Researcher: The target is acylphosphatase from Paucilactobacillus nenjiangensis: MESIKITVTGRVQHVGFRWSVASLAQRLNIKGFVKNLPNGDVYIEAEGPTSMIAEFTKRVQNGPTPLASVEYVDVVNQPLQSFIDFQIR

The starting binder is a nanobody, numbered sequentially along its chain: QVQLVESGGGLVQAGGSLRLSCAASGRTSSIDVMGWFRQAPGKERESVAAILIRSGSTHYADSVKGRFTISRDNSKNTVYLQMNSLKPEDTAVYYCAAVAVVDSDTGESEGYWGQGTQVTVSS

A model of the two together, with the target as the first chain:
């Protein structure tokens, strides 16, 4: 089990990005949340099996939809948060 | 492909209620998320409510929590938005939206939008 914080920079708000992240998390059994930040970035906390976290991060970096343009992703490890679901905040 | 058709919009007095419907057709088995966005004049389109199809989890914008309820008909690919205690600031075009997986191995997905239905809340 691994828990990470992800900050996504790019053209990533107002194009269904948070919903695409939630779709991906649901399929990979990732728990946590996704939210928009006031500066235009998207912030994610993701918790799950190490292999699923790696796949999740890869898909987020590549852009989970063709309408989003991910320019930069910052990933930081964190202690397990024991999330029970994945939320769109 | 996925097609989404909204219905149920209209004019209502403040404090009133409306129920929106969205019927999905086409490749509906690939839909992972359905729900609603809205766009008021001069504002950007914002997420209102979503339901994650596989888990049934529901999610709401803070501005509508406690007033709006999203639900799904399991036997039909239809989602509903029950809007109670409506306010003039809820006036917007409401769009049904869906995210569908197009590659199950990679989780690649696409977004789909309905044509929109007008909701107008008079004071």
């Amino acid at each position: 089990m691994e828990s990470i914080k992800i900050t996504v920079t790019g053209r990533v708000q107002h194009v269904g990005f948070r919903w695409s992240v939630a779709s991906l998390a649901q399929r990979l059994n990732i728990k946590g949340f996704v939210k928009n930040l006031p500066n235009g970035d998207v912030y994610i906390e993701a918790e799950g099996p190490t292999s699923m976290i790696a796949e999740f991060t890869k898909r987020v970096q590549n852009g989970p939809t063709p309408l989003a343009s991910v320019e930069y992703v910052d990933v930081v490890n964190q202690p397990l948060q024991s999330f029970i679901d994945f939320q769109i905040r | 492909q996925v097609q989404l058709v909204e219905s149920g919009g209209g004019l209502v007095q403040a404090g009133g209620s409306l129920r929106l419907s969205c019927a999905a057709s086409g490749r509906t088995s690939s839909i992972d998320v359905m729900g609603w966005f809205r766009q008021a004049p001069g504002k950007e389109r914002e997420s209102v409510a979503a339901i994650l199809i596989r888990s049934g989890s529901t999610h709401y914008a803070d501005s509508v929590k406690g007033r709006f309820t999203i639900s799904r008909d399991n036997s039909k690919n239809t989602v509903y938005l029950q809007m109670n205690s409506l306010k003039p600031e809820d006036t917007a075009v409401y769009y049904c939206a869906a995210v569908a997986v197009v590659d199950s191995d990679t989780g690649e997905s696409e977004g789909y939008w309905g044509q929109g239905t007008q909701v107008t809340v008079s004071s």

How does it sit?

Modeller: The structures and binding outcomes here are all predicted, not measured. The binder's V33, F37, A50, A97 and V99 surround the target's helical W19, to which framework S47 hydrogen-bonds. CDR2 meets the target's Q26, R27, Q87 and I88, while CDR3 reaches R59, P64 and P66. Each candidate is compared with the template, the best design so far.

Researcher: Does G35I, in the binder's CDR1, weaken binding?

Modeller: No, predicted binding looks unaffected. Isoleucine rests against the target's W19, which glycine only grazes, but the pose shifts. The binder gains contacts with the target's H14 and L67 while its V33 leaves W19 and S23, so gains and losses may cancel.

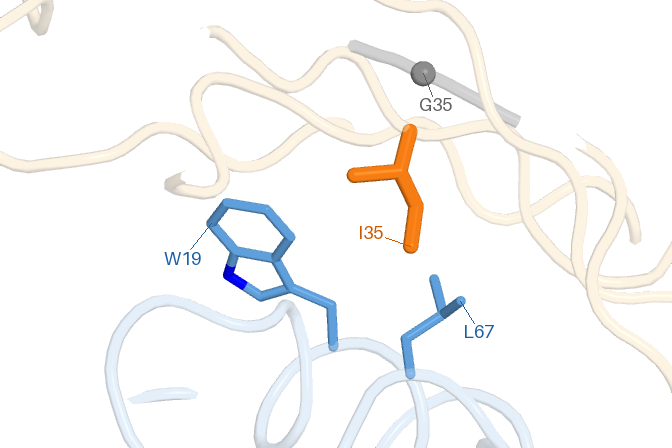
G35I with the target's W19 and L67, the old binder laid onto the new pose; the old side chain is gray, the new one orange and target residues blue. Here and below, any dashes link polar atoms that lie close in one sampled model; a bond that most other predictions lack is treated as absent in the text.

Researcher: What would you expect G35Y to do to binding?

Modeller: Probably nothing. Tyrosine hydrogen-bonds to the target's S20 and touches P66, and the binder's E44 gains a salt bridge to R11. Again the pose moves and the binder's V33 loses its contacts. Glycine stays.

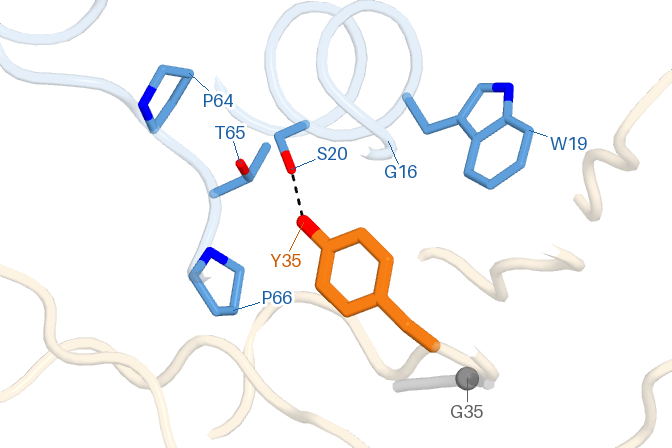
G35Y with the target's W19, S20 and P66, the old binder laid onto the new pose.

Researcher: Is H59Y, in CDR2, harmful or helpful?

Modeller: Helpful, the prediction says. Histidine lies against the target's Q87 and I88, hydrogen-bonding to the I88 backbone. Tyrosine lies along I88 and R89 and hydrogen-bonds to R18, while the binder's L52 gains contact with A22 and I88. The longer aromatic side chain seems to span this patch better. Y59 enters the template.

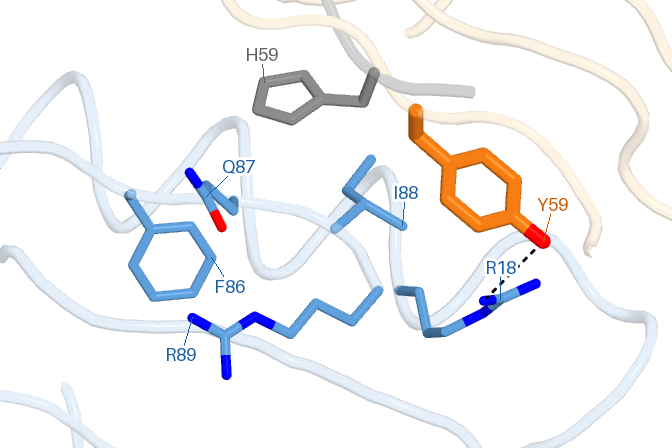
H59Y with the target's R18, Q87, I88 and R89.

Researcher: Does R54G, also in CDR2, improve binding?

Modeller: No, it's roughly neutral in the prediction. Glycine removes a positive charge near the target's R27, but gives up packing against Q26 and R27 and a backbone hydrogen bond to Q26. The relief may just offset the loss, and arginine stays.

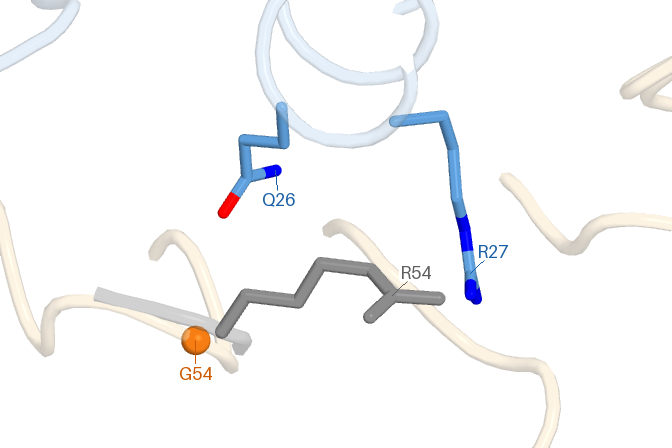
R54G with the target's Q26 and R27.

Researcher: Does S109D, in CDR3, weaken binding?

Modeller: Yes, it's predicted to. Serine hydrogen-bonds to the backbone of the target's P64, whereas aspartate only brushes that loop, S20 and S23. A carboxylate there probably sheds water without finding a partner. The swap is dropped.

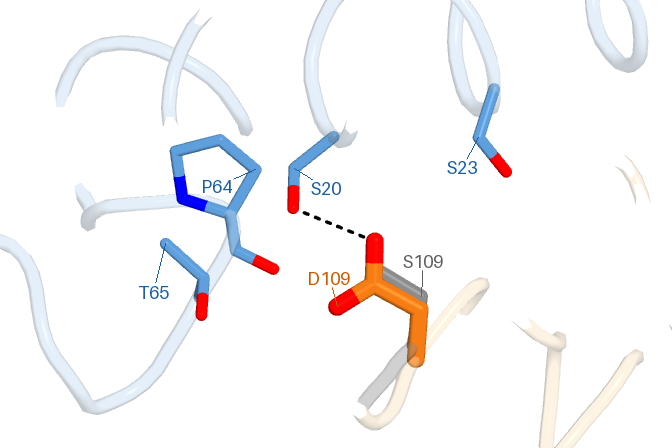
S109D with the target's S20, S23, P64 and T65.

Researcher: What do you expect from S109L?

Modeller: Probably stronger binding. Leucine also gives up the hydrogen bond to the target's P64, but settles against S20, and the binder's G107 gains a backbone hydrogen bond to R59. Although the binder's R54 slips off Q26, nonpolar bulk seems to suit this helix face better than charge. L109 is carried forward.

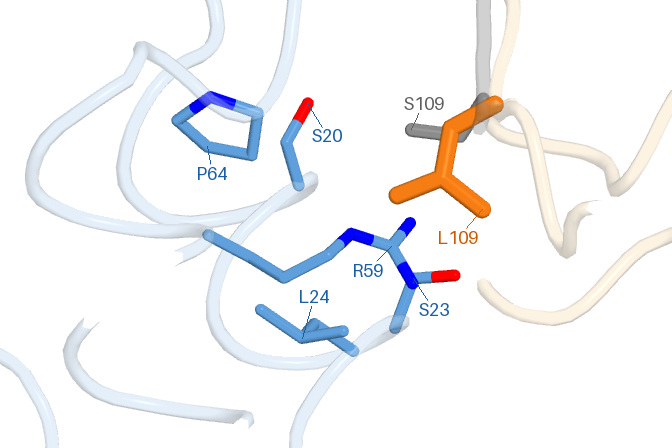
S109L with the target's S20, R59 and P64.

Researcher: Is S30G, in CDR1, harmful or helpful?

Modeller: Neither, by the prediction. The hydrogen bond to the target's R27 comes from the binder's backbone, which glycine supplies equally well. The template is unchanged.

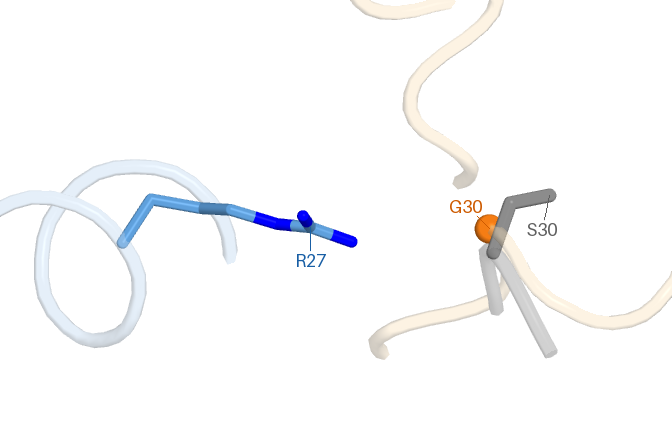
S30G with the target's R27.

Researcher: Does Y59Q improve binding?

Modeller: No, it makes predicted binding worse. Glutamine still touches the target's I88 and R89 but lacks the hydrogen bond to R18. Losing that reach and the flat ring apparently outweighs new packing elsewhere, so tyrosine stays.

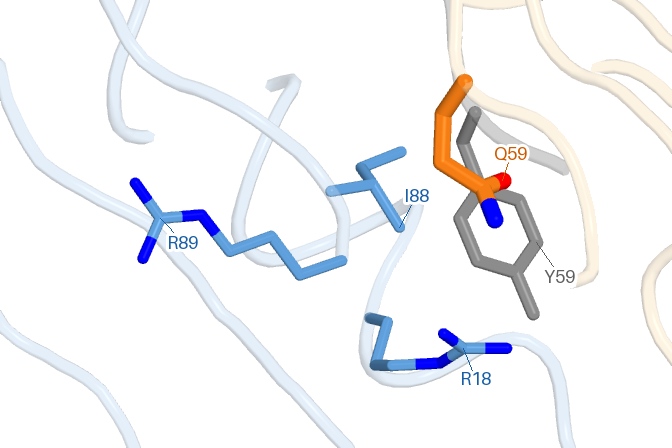
Y59Q with the target's R18, I88 and R89.

Researcher: Does Y59E weaken binding?

Modeller: Yes, severely, in the prediction. A negative charge might look suited to the target's R18 and R89, yet glutamate engages neither and sits against Q87 and I88. The binder's L52 also loses A22 and I88. An unpaired charge beside a hydrophobic residue is a plausible cost. Tyrosine stays.

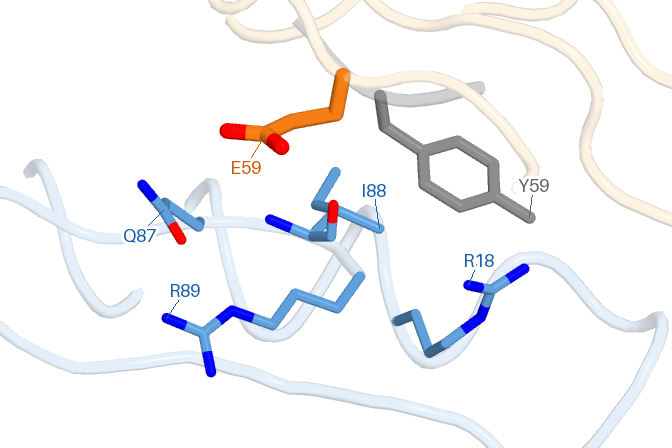
Y59E with the target's R18, Q87, I88 and R89.

Researcher: What would G107L, in CDR3, do to binding?

Modeller: Probably strengthen it. Leucine keeps glycine's backbone hydrogen bond to the target's R59 and adds packing against R27, L28 and R59. Arginine's hydrocarbon stem can make a good partner for leucine. The binder's T106 also gains a backbone hydrogen bond to R59, and its L109 reaches L24. L107 joins the template.

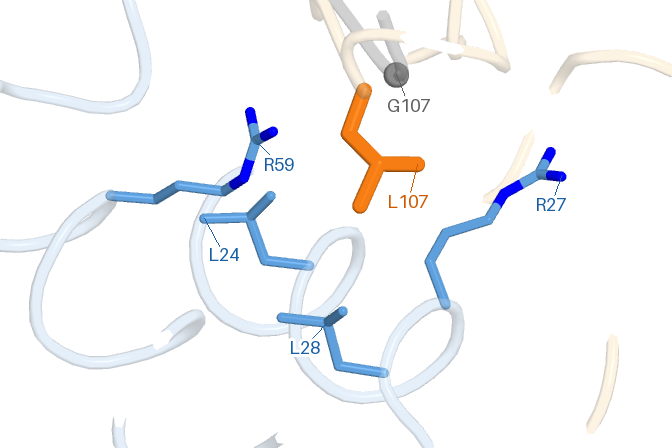
G107L with the target's L24, R27, L28 and R59.

Researcher: Is D105E, in the same loop, harmful or helpful?

Modeller: Neither, as modelled. Neither acidic side chain holds a lasting contact with the target, so extra length likely has nothing to act on. The binder's Y59 gains packing against R18, without evident benefit. Aspartate stays.

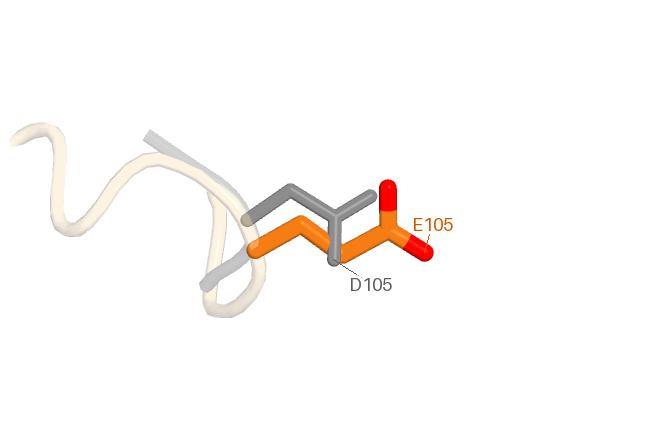
D105E, with no target residue close enough to be drawn.

Researcher: Does G111M, further along CDR3, improve binding?

Modeller: Yes, according to the prediction. Glycine makes no stable contact, while methionine reaches the target's G16 and W19. Its flexible, nonpolar side chain probably covers more of the tryptophan without displacing other contacts. The template takes M111.

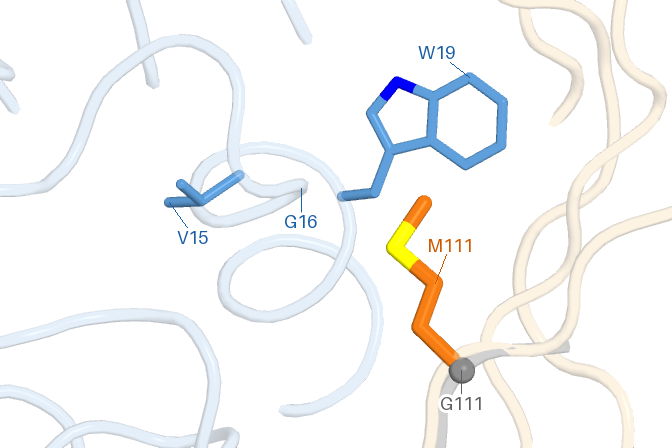
G111M with the target's V15, G16 and W19.

Researcher: Does Y59W weaken binding?

Modeller: No, predicted binding holds about level. Tryptophan replaces the hydrogen bond to the target's R18 with packing, keeps I88 and R89, and hydrogen-bonds to the R89 backbone. Framework contacts with the target's H14 rearrange. This suggests that a large aromatic matters more than tyrosine's hydroxyl, though Y59 remains.

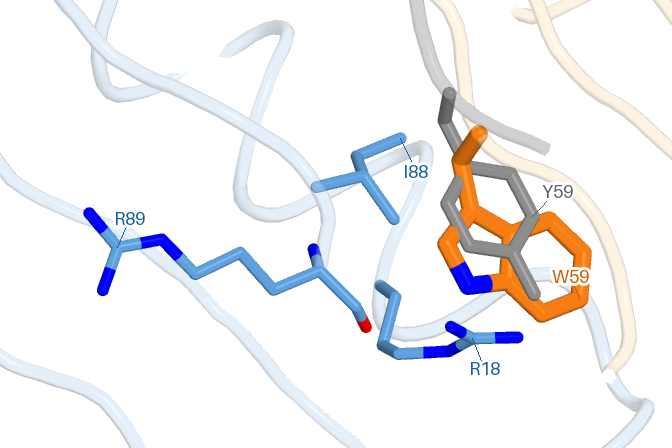
Y59W with the target's R18, I88 and R89.

Researcher: What would you expect of L52F, in CDR2?

Modeller: Probably weaker binding. Phenylalanine touches the same target residues as leucine, A22, Q26 and I88, so the contacts don't explain the drop. The rigid ring may fit less comfortably. Leucine stays.

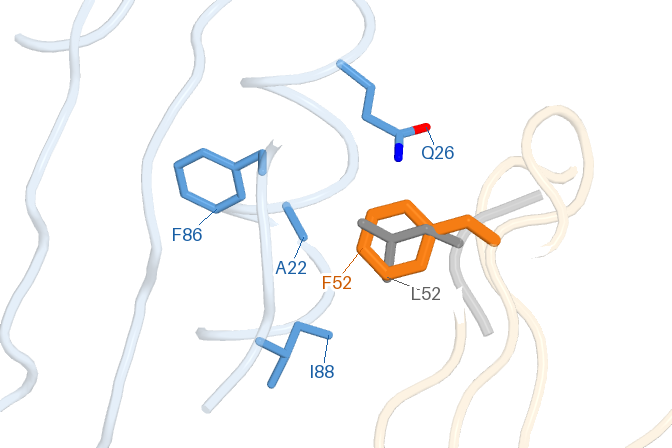
L52F with the target's A22, Q26 and I88.

Researcher: Is L52M harmful or helpful?

Modeller: Neither appears to be predicted. Methionine keeps the target's A22 and Q26 and lets go of I88. A flexible aliphatic side chain seems tolerated here, but the template keeps leucine.

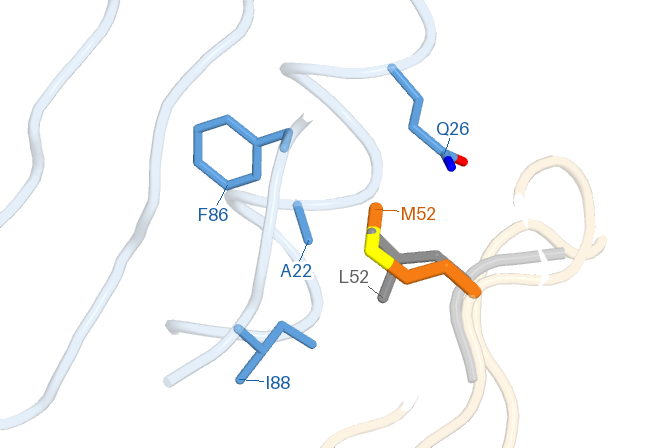
L52M with the target's A22, Q26 and I88.

Researcher: Does G35M improve binding?

Modeller: No, it makes predicted binding far worse. Methionine gains packing on the target's W19, but the binder's S47 trades its hydrogen bond to W19 for one to R18, and framework E44 and R45 lose H14. Isoleucine and tyrosine were tolerated in the starting design, with shifted poses, so size alone is no explanation. The present template may have less room to adjust around W19. Glycine stays.

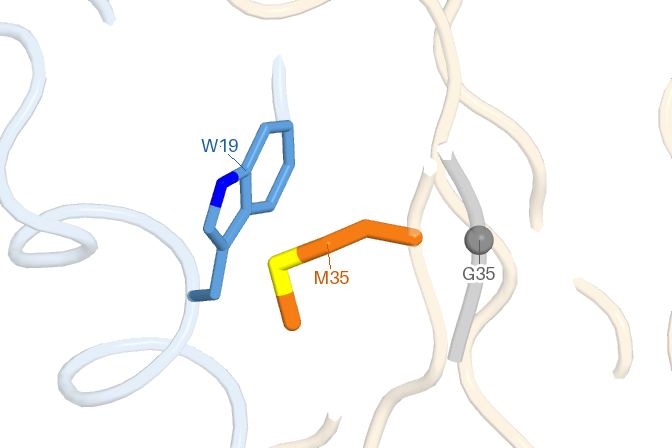
G35M with the target's W19.

Researcher: Which design comes out best?

Modeller: The one carrying H59Y, G107L, S109L and G111M. It is predicted to bind far better than the start, with a confidently modelled interface: QVQLVESGGGLVQAGGSLRLSCAASGRTSSIDVMGWFRQAPGKERESVAAILIRSGSTYYADSVKGRFTISRDNSKNTVYLQMNSLKPEDTAVYYCAAVAVVDSDTLELEMYWGQGTQVTVSS

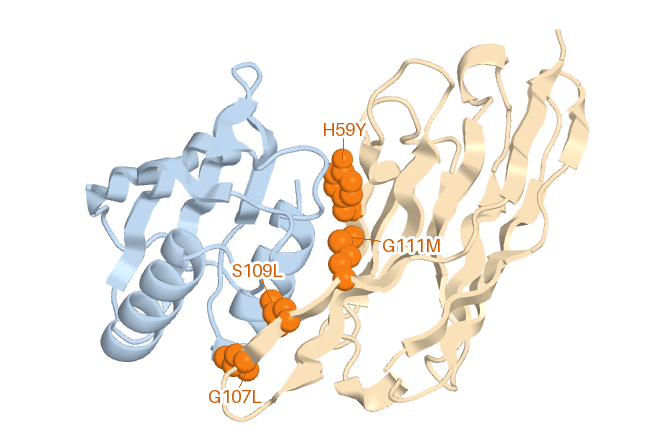
The final complex, with the target pale blue, the binder pale orange and side chains that differ from the start as orange spheres.

Researcher: What does this target want from a binder?

Modeller: The predictions favor enclosing the target's W19 with nonpolar side chains from the binder's V33, F37, A50, A97, V99 and M111, while preserving the S47 hydrogen bond and the framework's hold on H14. They favor tyrosine or tryptophan at binder position 59 against R18, I88 and R89, and leucine or methionine at 52 beside A22 and Q26. In CDR3, they favor leucine at 107 against R27, L28 and R59, and at 109 against S20 and L24.

They disfavor acidic residues at binder positions 59 and 109, glutamine at 59 and phenylalanine at 52. Position 35 is best left as glycine, since filling it brings no predicted gain and can cost a great deal.